Nanobody substitutions against RadC

An aspartate in a loop of the DNA repair protein RadC, from Sphingomonadales, offers a negative charge beside a helix bearing an arginine. This target is paired here with a nanobody.

Target sequence (possibly one domain): MTMLHALRTQLGQTPILSTSEALTNYLFASMAYNAIEHLRVLFLNSTNRLLRDEVMARGTVNQAPLYPREILKRALELGATALIVVHNHPSGDPTPCQADVKATAHLAAAARALDIAVHDHLIVARTGWRSLRAEGLI

Starting nanobody: QVQLVESGGGLVQPGGRLRLSCAASGFTFSEAHMQWYRQSPGTERELVAAITYRGRRTDYGDSVKGRFTISRDNAKTTVYLEMNSLKPEDTATYYCSASDAYGEYWGRGTQVTVSS

Co-folded model of the target and the binder:
Amino acid sequence: MTMLHALRTQLGQTPILSTSEALTNYLFASMAYNAIEHLRVLFLNSTNRLLRDEVMARGTVNQAPLYPREILKRALELGATALIVVHNHPSGDPTPCQADVKATAHLAAAARALDIAVHDHLIVARTGWRSLRAEGLI
Amino acid sequence: QVQLVESGGGLVQPGGRLRLSCAASGFTFSEAHMQWYRQSPGTERELVAAITYRGRRTDYGDSVKGRFTISRDNAKTTVYLEMNSLKPEDTATYYCSASDAYGEYWGRGTQVTVSS
């Protein structure tokens, strides 16, 4: 709790990069051991500074839904111009599945029409994390 | 290697105007949000203007709103700052910057001096 607060405070002090140690430490501490999937979105401004960090959906094991309409509605309300999508795998395996890749592509296409960049989709698990962008999947 | 090269600075009288340009290379310009910052000696760098990667949304610092206009030309990989009704307090080094999925990038700056 104290450590998680300190990690979150650190994120607010600098621009957010999806593969930074600061971000991945925070996400690991907050999500790696969740019993069900949470879909979280980091809403960023045009200089990649964090505006809001919100859980947008919860699901069963490995099935938190990604709803572009709700995510983009919230982005417009916050004035966000960039997003990082995050979810956890309760299985402990951070390997992206085809559904994750397809859902992210659909979100990115809708976001582009609104001049909102989707910077990455991160998958967090007990054994580590994966970045769809770093793996060339988006 | 990323390069952001500012030009168009100089000495101008109060009430005058200048147009700054920033030529960009070494990254995918059309996927980056672009910004202008400025800094006077002894102060922190401040955001002057920002424009989204497709150019549909702009933001301005309160002190320049209504006087400055940011624009971009993705075909020329260039961002501009039109500066009108210049005041002595606009004197600063002006920096171009870019933000994309991989990081942020900075130019070396161009000096603007507003003096009678």

The structures are predictions, and computation alone decides whether a substitution helps, harms or leaves binding unchanged. Numbering runs sequentially along each chain, without an antibody scheme. Every substitution is in the nanobody, and each mutant is built from and compared with the incumbent, the best design so far.

1. Q: R54 in CDR2 rests against target R112, despite their like charges, and hydrogen-bonds to its backbone. Its own backbone bonds to target D115. What does R54→P do? A: The mutant is far less likely to bind, by the model, and has no reliable pose. Proline lacks a backbone NH and restricts the loop, which probably disrupts the bonding to D115.

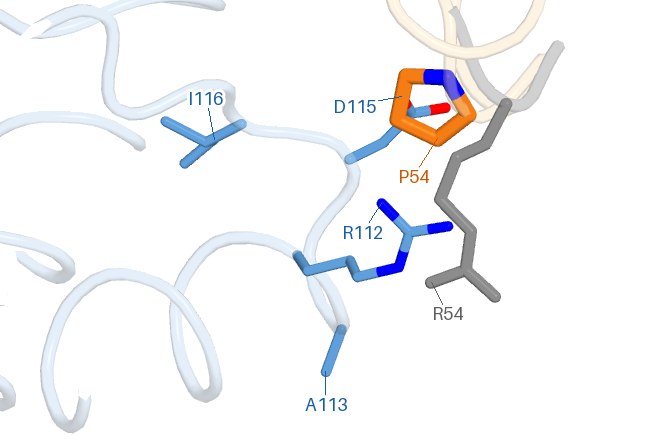
R54→P laid onto the incumbent's pose near target R112 and D115, with the old side chain gray, the new one orange and target residues blue. Throughout, dashed lines are the polar contacts of just the one model drawn; the text counts only contacts that most of the models share.

2. Q: H33 in CDR1 lies against target S46 and T81 and bonds to the T81 backbone. How does H33→R fare? A: Predicted binding becomes less likely. Arginine hydrogen-bonds to target N48, T81 and the N45 backbone, but nanobody Y53 loses its packing on target D115. Arginine's length or charge may cost more than the bonds repay.

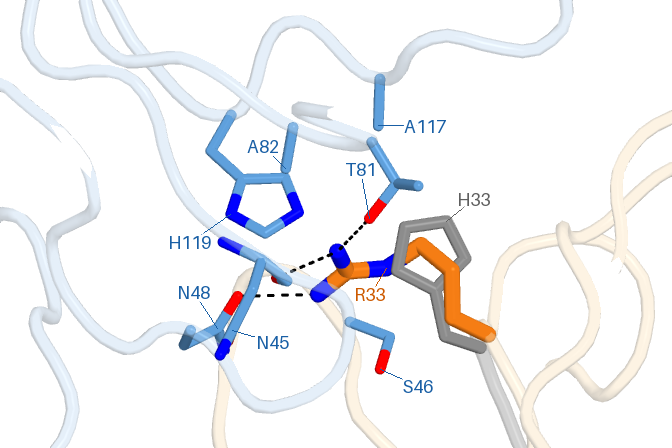
H33→R with target N45, S46, N48 and T81.

3. Q: D100 in CDR3 bonds to target N48 through its backbone. What follows from D100→S? A: By the model, this mutant is more likely to bind, and it becomes the incumbent. The backbone bond persists, while nanobody Y53 gains contact with target R112 and nanobody E104 with target P15. Shedding a charge that had no evident partner may help.

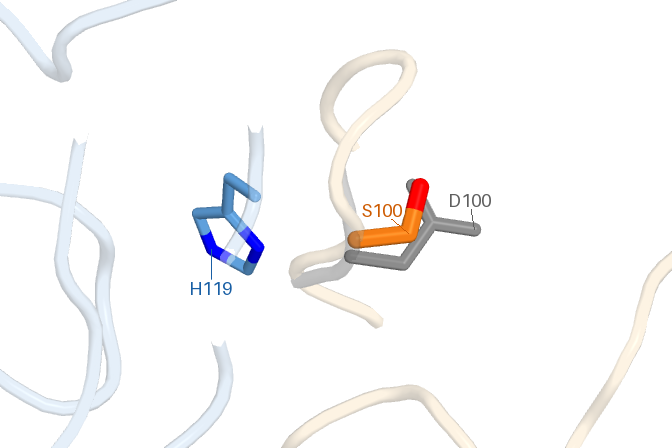
D100→S beside target H119.

4. Q: H33 touches target S46 and T81, and R54 touches target R112 and D115. What happens with H33→L/R54→H? A: The computed chance of binding falls sharply, and no pose is dependable. Leucine has no polar side-chain group and histidine lacks arginine's reach, but neither substitution can be blamed alone.

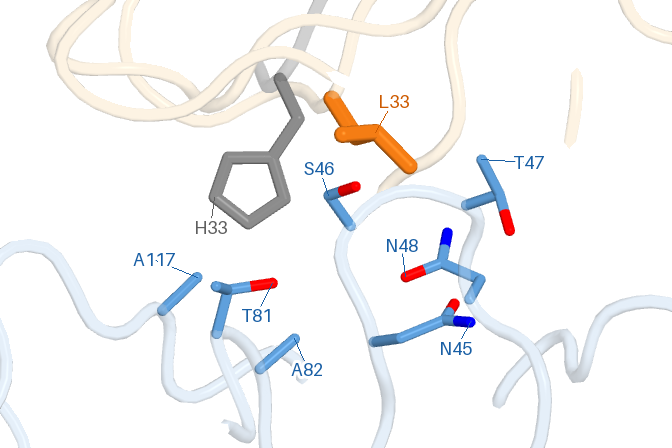
H33→L with target N45, S46, N48 and T81.

5. Q: G55 in CDR2 grazes target D115, and Y102 in CDR3 leans on target R133. What is the effect of G55→R/Y102→E? A: The model finds binding far less likely and cannot place the nanobody with confidence. Arginine may crowd a turn suited to glycine, or the aromatic ring may be missed.

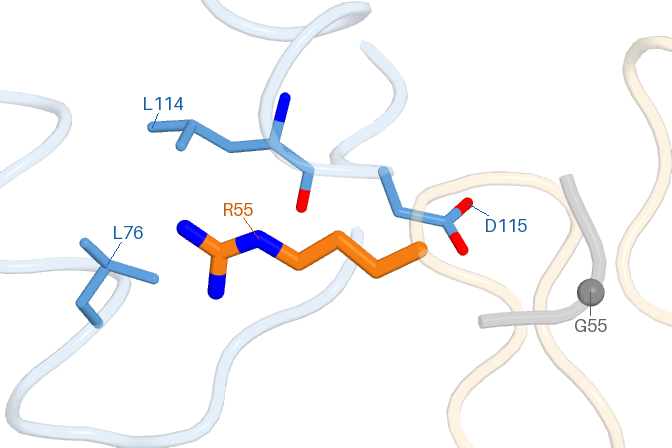
G55→R laid onto the incumbent's pose near target L76, L114 and D115.

6. Q: G103 in CDR3 only brushes target L17. How does G103→Q compare? A: It is about as likely to bind, by the model, so the incumbent stays. Glutamine skims target L17 and N48. Nanobody Y102 gains contact with target L17, S18 and T19, while nanobody S99 and E104 leave target T47 and P15, respectively. The trade appears even.

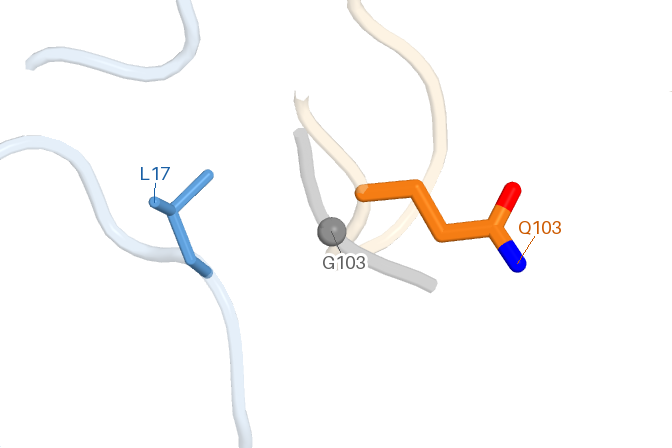
G103→Q beside target L17.

7. Q: H33 still sits against target S46 and T81, bonding to the T81 backbone. What does H33→Q bring? A: The mutant is predicted to be more likely to bind and takes over as incumbent. Glutamine keeps the packing and bonds to target N48, T81 and the N45 backbone. Arginine made the same bonds, so a smaller, neutral side chain probably fits better. Elsewhere some packing is lost, but nanobody E31 forms a salt bridge with target R133, nanobody D59 bonds to target S46, and framework L47 meets target T47.

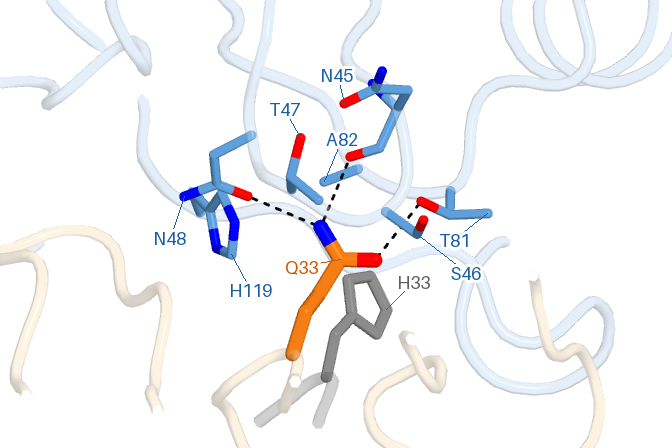
H33→Q with target N45, S46, N48 and T81.

8. Q: E31 in CDR1 now pairs its charge with target R133. What comes of E31→I? A: Binding is far less likely in the model. Isoleucine still touches R133, and nanobody Y53 regains target R112, but the salt bridge is gone. A branched hydrocarbon is presumably a poor neighbour for that positive charge.

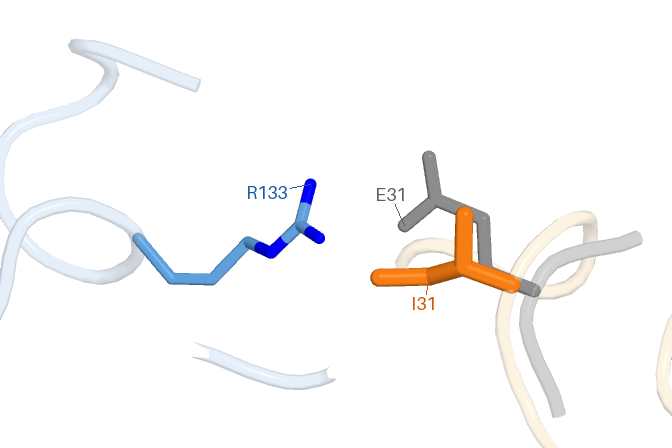
E31→I beside target R133.

9. Q: A101 in CDR3 nestles against target H119, and its backbone bonds to target S18. How does A101→T turn out? A: The model rates it much less likely to bind. Threonine touches target H119 and R133, but the S18 bonds vanish, as do the nanobody's E31 salt bridge and its T52 packing on target D115. The larger, branched side chain may shift the whole fit.

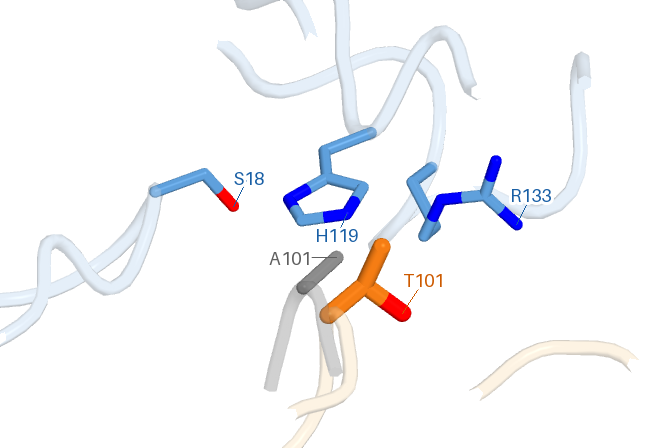
A101→T with target S18, H119 and R133.

10. Q: E31 pairs with target R133, while R56 in CDR2 bonds to the target A113 backbone and, through its own backbone, to target D115. What does E31→I/R56→D do? A: Its predicted likelihood of binding is far lower, with no trustworthy pose. Aspartate might repel D115, but E31→I is already costly alone, so the aspartate's share is unknown.

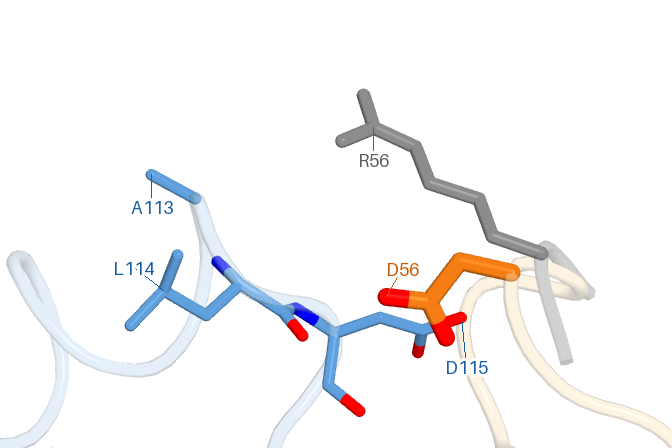
R56→D laid onto the incumbent's pose near target A113, L114 and D115.

11. Q: A50 in CDR2 has only glancing contact with target S46. What is the result of A50→I? A: By the model, the mutant is far less likely to bind, and its placement is uncertain. There may be too little room beside the target's loop for isoleucine.

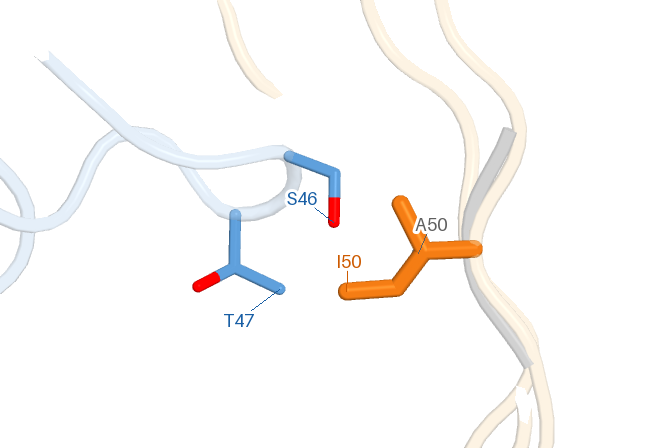
A50→I laid onto the incumbent's pose near target S46 and T47.

12. Q: Q33 bonds to target N45, N48 and T81. Where does Q33→S leave the design? A: The computed likelihood of binding is essentially unchanged, and glutamine is retained. Serine bonds to the target S46 backbone instead, and the backbones of nanobody Y53 and G55 bond to target D115, perhaps compensating. The nanobody's E31 salt bridge disappears, so that bridge is not always needed.

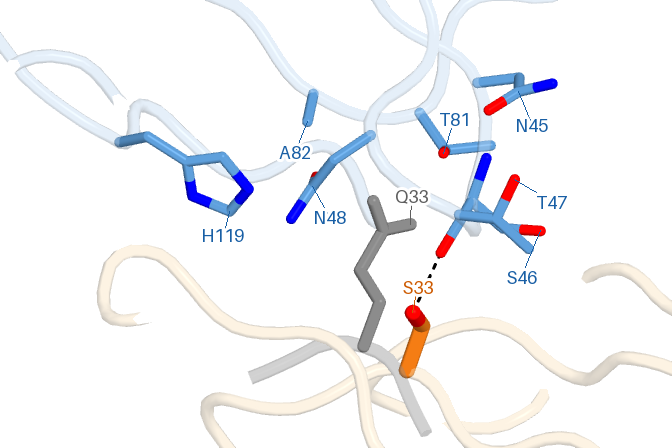
Q33→S with target N45, S46, N48 and T81.

13. Q: In CDR2, T52 bonds to target D115 and R57 to the target G79 backbone, and both touch target T81. What about T52→R/R57→L? A: Binding becomes much less likely by the model, which offers no convincing pose. Arginine may overfill threonine's space, and leucine cannot make a side-chain hydrogen bond. Either could be responsible.

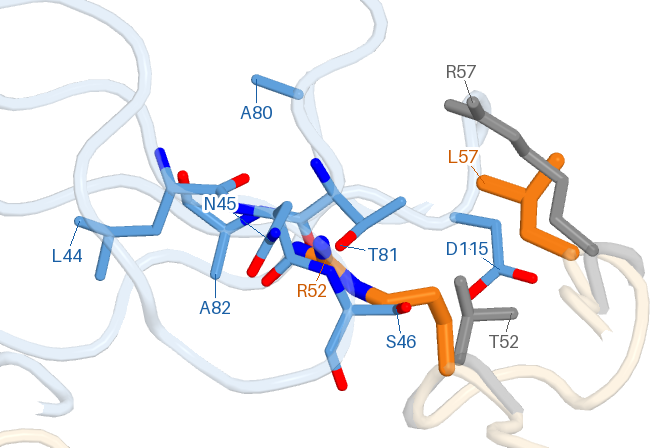
T52→R/R57→L laid onto the incumbent's pose near target S46, T81 and D115.

14. Q: Q35 in CDR1 bonds to the target S46 backbone and rests on target T47. How does Q35→Y perform? A: This mutant is modelled as far less likely to bind, with no settled pose. A rigid ring probably cannot reproduce the amide's bond in the same space.

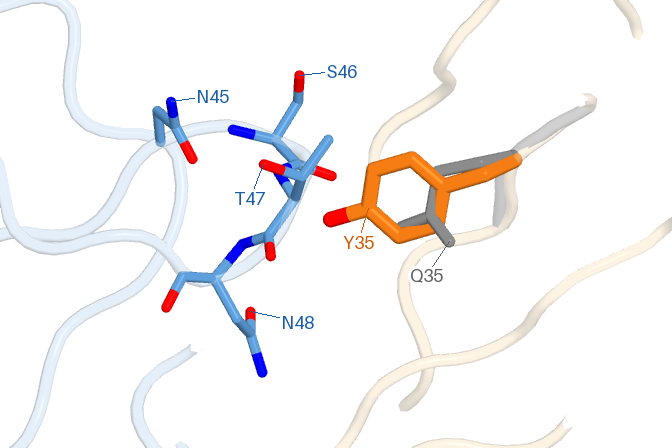
Q35→Y laid onto the incumbent's pose near target S46 and T47.

15. Q: Y53 in CDR2 covers target D115, I116 and A117 and bonds to the I116 backbone. R56 bonds to target A113 and D115. What does Y53→V/R56→L do? A: It is more likely to bind, by the model, and replaces the incumbent. Valine touches target A117, and leucine keeps the packing and backbone bond to D115. Nanobody R54 takes over bonding to the A113 backbone and escapes the nearby charge of target R112. The backbones of nanobody S30 and R57 gain bonds to R112 and D115, respectively. Smaller side chains may let the loop settle, though neither substitution is tested alone.

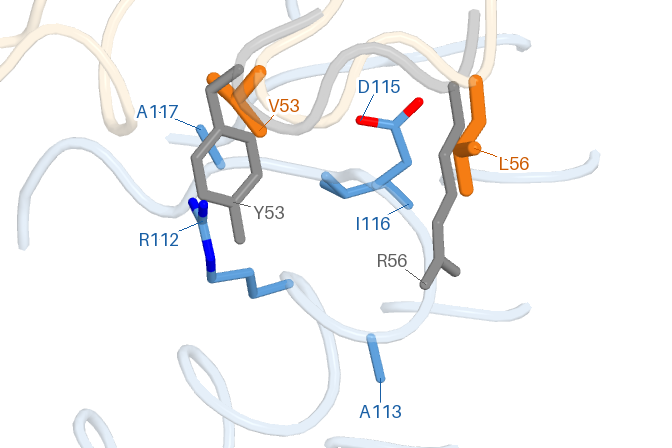
Y53→V/R56→L with target R112, A113, D115 and A117.

The best design carries H33→Q/Y53→V/R56→L/D100→S. It has a confidently predicted interface and, by the model, is far more likely to bind than the starting nanobody.

Final nanobody: QVQLVESGGGLVQPGGRLRLSCAASGFTFSEAQMQWYRQSPGTERELVAAITVRGLRTDYGDSVKGRFTISRDNAKTTVYLEMNSLKPEDTATYYCSASSAYGEYWGRGTQVTVSS

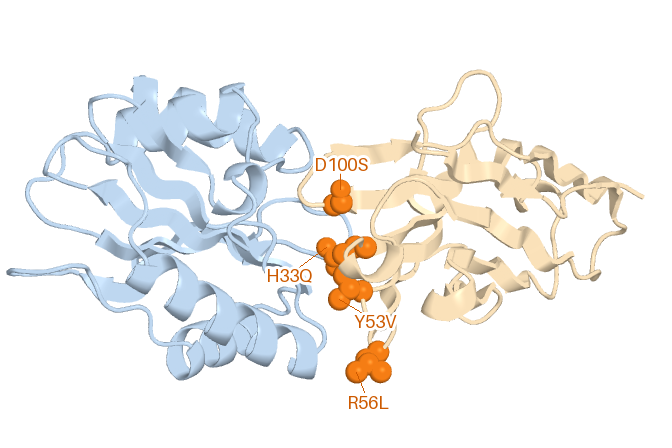
The final complex, with the target pale blue, the nanobody pale orange and side chains that differ from the start as orange spheres.

The predictions favor a CDR2 that surrounds target D115 with hydrogen bonds, from the T52 side chain and the backbone at 54, 56 and 57. Arginines at nanobody 54 and 57 reach the target's backbone, while valine and leucine work together at 53 and 56. Against the target's N45–N48 loop and T81, the model prefers neutral polar side chains: glutamine or serine at nanobody 33 and glutamine at 35. Target R133 is suited by nanobody E31 and contacted by Y102, and target H119 by the small A101. Serine is preferred to aspartate at nanobody 100.

The substitutions to avoid, by these predictions, are proline at 54, arginine at 33, isoleucine at 31, and added bulk at 35, 50 or 101.